Residue replacements in an antibody Fv against a ParE-like toxin

The target is a type II bacterial toxin-antitoxin system ParE-like toxin domain-containing protein.

Target sequence: MRMFEIRSAKAVRKDLKKLSPEVLKNIKTVHFRNIRENPFQPDELGYAFKGMRSCHFSHKGTSYRIIYEIFEKDELIVIVMIGHREGFYEKLKRRLI

Starting Fv, with heavy (HC) and light (LC) chains each numbered sequentially: VH: EVQLQESGPSLVKPSQTLSLTCSVTGDYINGYVDNWIRKFPGNKLEYMGYINYYGISFYNPSLKSRISITRDTSKNQYYLQLNSVTTEDTATYYCARRPRSGYPGYWGQGTTLTVSS VL: DVLMTQTPLSLPVSLGDQASISCRSSQSLVNPNGNNSLEWYLQKPGQSPKLLIYKASNRASGVPDRFSGSGSGTDFTLKISRVEAEDLGVYYCFQSKVGPMTFGAGTKLELK

All structures and changes in binding described here are computed predictions, and none is confirmed by experiment.

Trial 1 makes HC R100S and LC S96K, and scores below the starting design, which remains the baseline. HC R100 forms a salt bridge with target E69, lies against target F71 and hydrogen-bonds to the target I70 backbone. Serine has neither the charge nor the reach for this. LC S96 has a backbone hydrogen bond with target K73, so either replacement could be responsible. The variant cannot be placed reliably on the target.

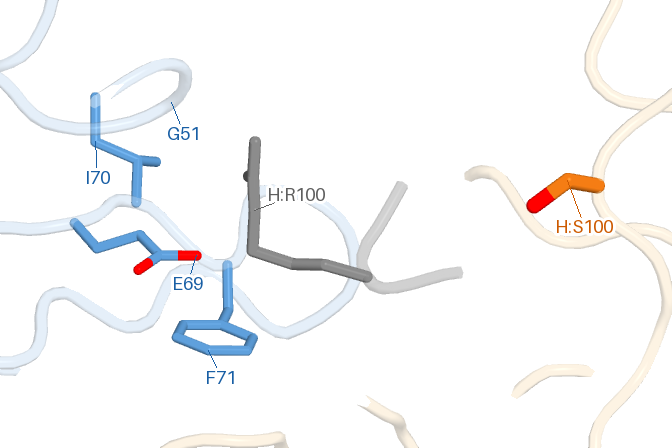
HC R100S near target E69, I70 and F71, with the old side chain gray, the new one orange and target residues blue. Here and below, any dashes link polar atoms that lie close in one sampled model; the text follows the consensus of the predictions, so the two can differ.

Trial 2 pairs HC V33Y with HC N52K, and predicted binding is reduced. HC N52 rests against target F71, which HC V33 only grazes. Two larger side chains may crowd this aromatic ring, but there is no dependable model of the new contacts.

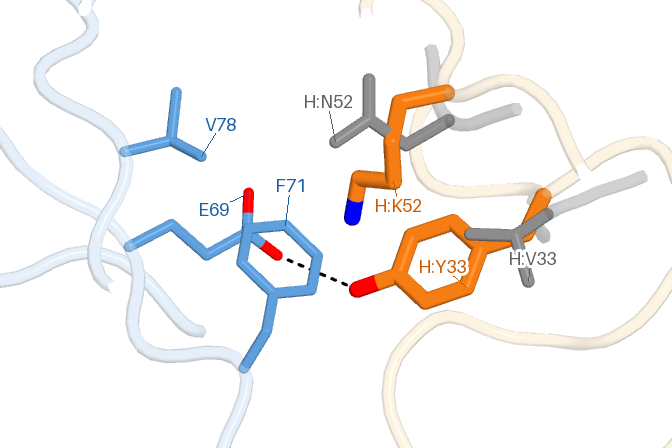
HC N52K and V33Y near target E69, F71 and V78.

Trial 3 combines HC Y50A, Y54G and S57R, and scores below the baseline. HC Y50 hydrogen-bonds to target D74, HC Y54 bonds to target E69 while covering target V78 and V80, and HC S57 has a backbone hydrogen bond with target R7. The variant's placement is uncertain, but removing two tyrosines plausibly costs both polar bonds and hydrophobic burial.

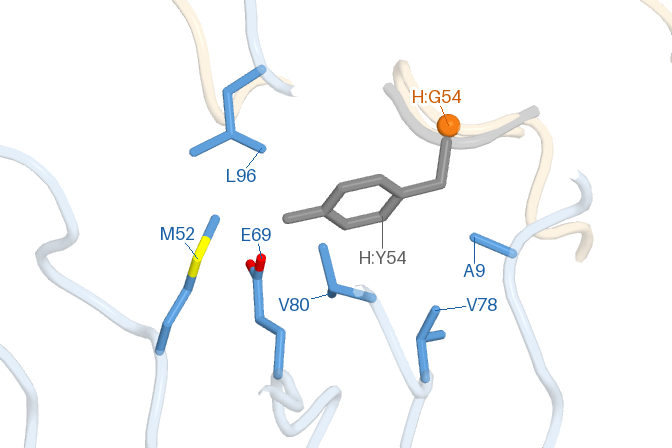
HC Y54G near target E69, V78 and V80.

In trial 4, HC N52G and R100S reduce predicted binding. Both original side chains contact target F71, and the arginine also pairs with target E69. No reliable complex emerges. Both variants carrying HC R100S fare worse, which suggests the arginine matters, though neither isolates it.

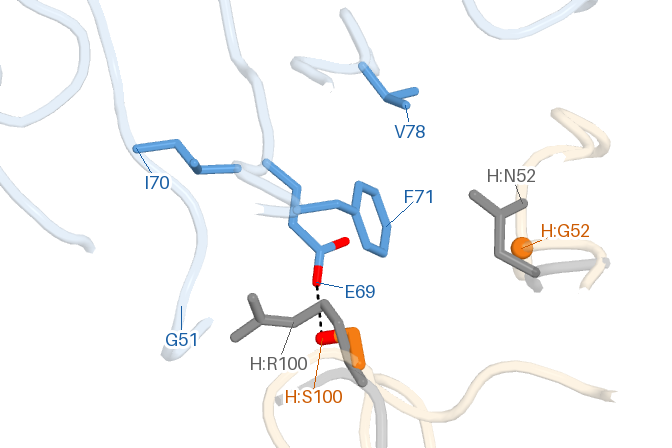
HC R100S and N52G near target E69, I70 and F71.

Trial 5 makes HC Y53N and LC V98Y. Predicted binding is essentially unchanged, and neither is kept. HC Y53 has no persistent contact, and asparagine only skims target E69 and F71. LC 98 stays at the fringe of target K73, while HC R98 now lies near that like charge. The marginal contacts fit the neutral result.

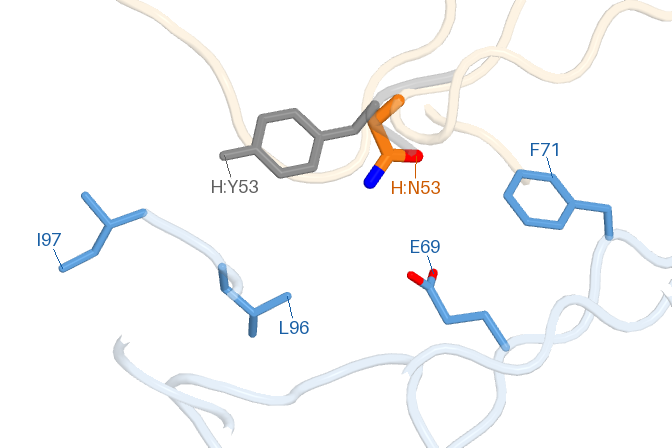
HC Y53N near target E69, F71, L96 and I97.

Trial 6 introduces HC V33K, Y53L, F58H and G102Q, and scores below the baseline. Of the original residues, only HC F58 makes a substantial contact, with target D74. Altering that ring or putting a charge beside target F71 could be costly, but without a trustworthy structure the cause stays open.

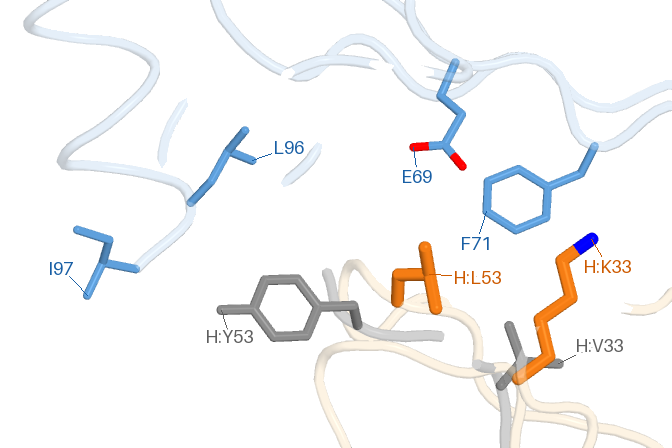
HC Y53L and V33K near target E69 and F71.

Trial 7, HC I56F with LC V98T, scores above the baseline and replaces it. HC I56 contacts target R7 and V78. Phenylalanine keeps both and also reaches target L76, while LC 98 still only brushes target K73. Fuller coverage of the hydrophobic strand residues is the likelier explanation, although the replacements are not tested separately.

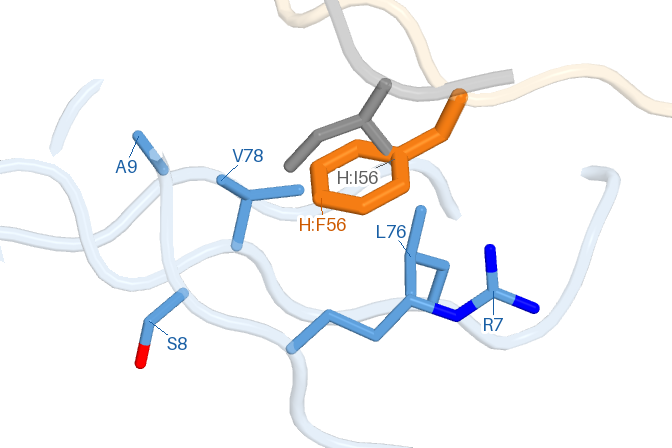
HC I56F near target R7, L76 and V78.

Trial 8 makes HC P99Y, LC P32S and LC K97A. Predicted binding is improved, and all three carry forward. LC P32 has no lasting contact, whereas serine meets target F40 and hydrogen-bonds to target E72 through both backbone and side chain. Proline lacks the amide hydrogen and hydroxyl to donate such bonds. HC 99 stays off the target and LC 97 remains peripheral. Elsewhere, HC Y50 gains contact with target K73, HC N52 eases off target F71, and HC R100 loses its packing with target E69 and its bond to target I70. The new bonds may outweigh these losses.

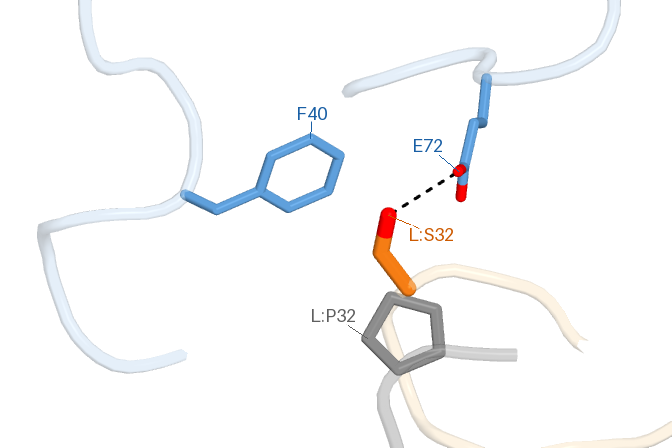
LC P32S near target F40 and E72.

Trial 9, HC N52H with Y54D, scores far below the baseline. HC Y54 spreads over target A9, F71, V78 and V80 and hydrogen-bonds to target E69, while HC N52 only grazes target F71 and L76. Aspartate would give up the ring and bring a negative charge toward the glutamate. That is a plausible cause, but the variant has no reliable placement and the histidine may contribute.

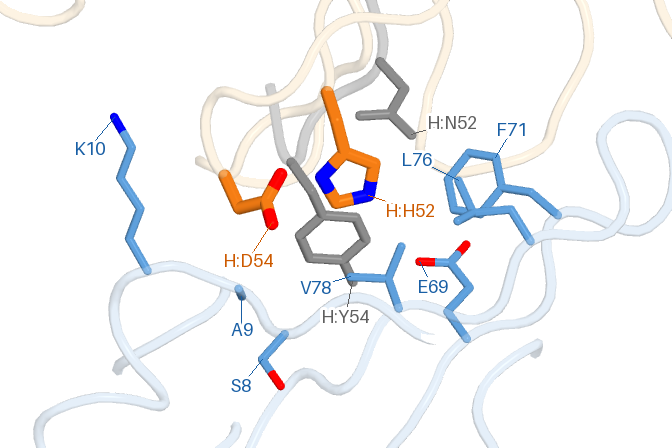
HC Y54D and N52H near target A9, E69, F71 and V78.

With HC I29L and S101Q, trial 10 improves predicted binding and becomes the baseline. HC S101 makes no stable contact. The longer glutamine lies against target F71 and hydrogen-bonds to the target I70 backbone, and the residue adds a backbone bond with target K73. HC N52 returns to target F71 and LC S96 regains its bond with target K73, which HC Y50 no longer contacts. Since HC 29 stays off the target, glutamine's reach is the more apparent explanation.

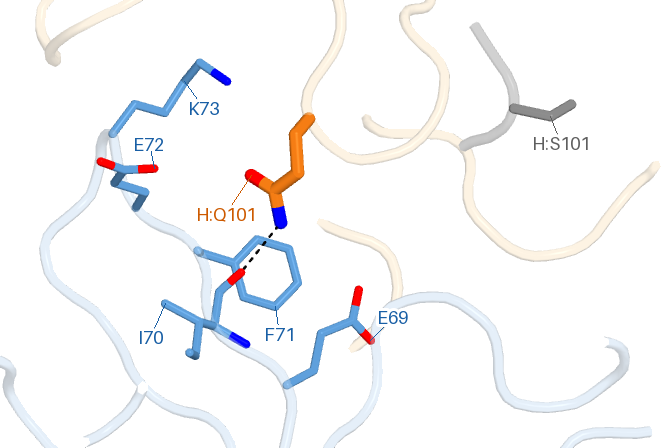
HC S101Q near target I70, F71 and K73.

Trial 11 makes HC G31L and LC G99S, and scores above the baseline, so both are kept. LC S99 retains glycine's backbone-to-backbone bond with target K73 and adds hydrogen bonds to the target K73 backbone and to target D74. A small hydroxyl seems well suited to this polar spot. HC 31 has no consistent contact before or after. HC R100 also gains contacts with target M52 and the target K50 backbone, and HC Q101 bonds to target E69, so the benefit may be distributed.

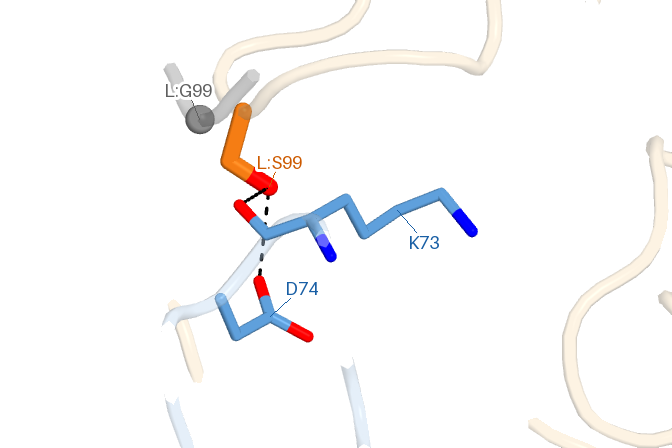
LC G99S near target K73 and D74.

Trial 12, HC N30T with P104L, leaves predicted binding about the same and is not carried forward. HC N30 skims target L96 and I97, while threonine hydrogen-bonds to the target L96 backbone. HC 104 remains out of contact. HC R100 gains a bond to the target A48 backbone, but HC Q101 and LC S96 lose theirs with target K73, so gains and losses may cancel.

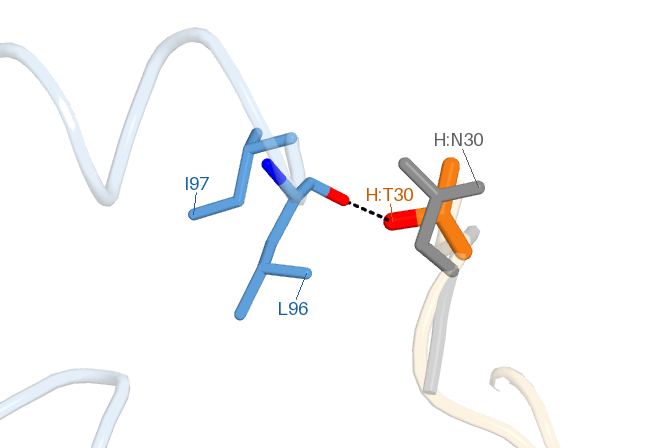
HC N30T near target L96 and I97.

Trial 13 makes HC Y50N and R98W, and scores about level with the baseline, which stays. Asparagine gives up tyrosine's hydrogen bond and close fit with target D74, while tryptophan removes a positive charge beside target K73. Relieved repulsion may offset the lost contact. Other contacts shift too: HC F56 gains target L76, HC R100 leaves target M52, and backbone bonding with target K73 passes from HC Q101 and LC S96 to HC G102.

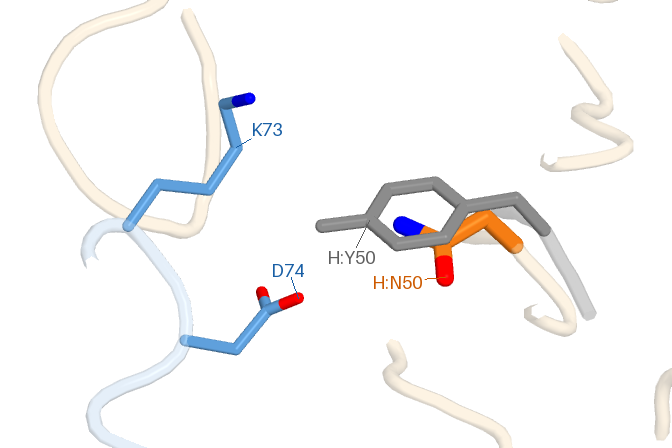
HC Y50N near target K73 and D74.

Trial 14 combines HC N30T, G102S and G105E with LC S32R. Predicted binding is improved, and all four enter the baseline. LC R32 lies against target F40 and E72 without serine's hydrogen bonds, though its charge may complement the glutamate. The three HC replacements make little or no contact. HC F56 settles onto target L76, and LC S99 trades hydrogen bonds with target K73 and D74 for packing against that lysine. These mixed changes do not clearly explain the gain.

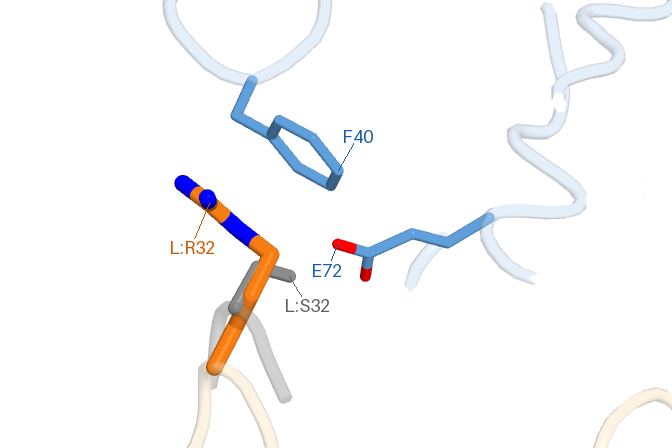
LC S32R near target F40 and E72.

In trial 15, LC T98I and S99L sharply reduce predicted binding. LC 98 remains marginal. LC S99 contacts target K73, and leucine extends onto target D74 as well. HC Y50 and F58 both lose their packing with that aspartate, and HC F58 also loses target L76. The bulky leucine may displace these rings, and new contacts from HC T30 to target L96 and HC Q101 to the target E72 backbone apparently do not compensate.

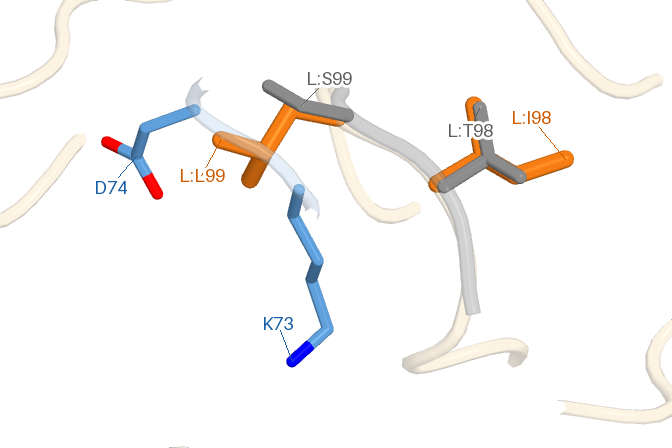
LC S99L and T98I near target K73 and D74.

Trial 16 pairs HC F56K with LC S96T and scores far below the baseline. HC F56 covers target R7, L76 and V78, where lysine would put a positive charge beside an arginine and two hydrophobic side chains. Branched threonine might also disturb the backbone bond between LC 96 and target K73. Both are inferences, as the variant yields no dependable complex.

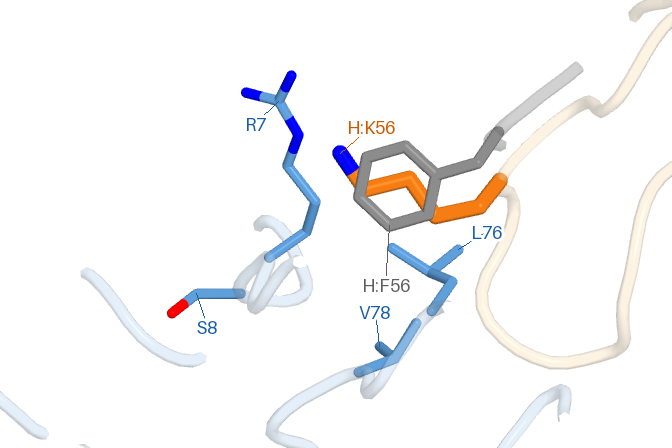
HC F56K near target R7, L76 and V78.

The best design comes from trial 14. It scores far above the start, and its interface is modelled with confidence. It carries HC I29L, N30T, G31L, I56F, P99Y, S101Q, G102S and G105E, with LC P32R, K97A, V98T and G99S.

Final sequence: VH: EVQLQESGPSLVKPSQTLSLTCSVTGDYLTLYVDNWIRKFPGNKLEYMGYINYYGFSFYNPSLKSRISITRDTSKNQYYLQLNSVTTEDTATYYCARRYRQSYPEYWGQGTTLTVSS VL: DVLMTQTPLSLPVSLGDQASISCRSSQSLVNRNGNNSLEWYLQKPGQSPKLLIYKASNRASGVPDRFSGSGSGTDFTLKISRVEAEDLGVYYCFQSATSPMTFGAGTKLELK

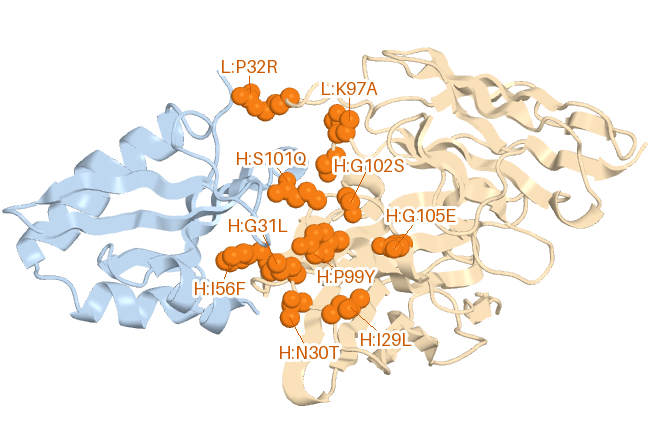
The final complex, with the target pale blue, the binder pale orange and side chains that differ from the start as orange spheres.

The predictions favor aromatic side chains over the target's strands: HC Y54 across target A9, F71, V78 and V80, and HC F56 across target R7, L76 and V78. In the final model, HC N52 and Y53 add contact with target F71, and HC L31 meets target F49 and L96. Target E69 suits a positive partner at HC R100 and tyrosine hydroxyls nearby, while a long polar side chain at HC 101 reaches the target I70 backbone.

Along target E72 to D74, the favored arrangement is serine or arginine at LC 32, serines at LC 96 and 99, LC M101 against target K73, and room for HC Y50 and F58 beside target D74. The predictions disfavor a small or acidic residue at HC 54, lysine at HC 56, serine at HC 100, leucine at LC 99 and the tested replacements of HC N52. Every trial changes several residues together, so each single-position preference remains an inference.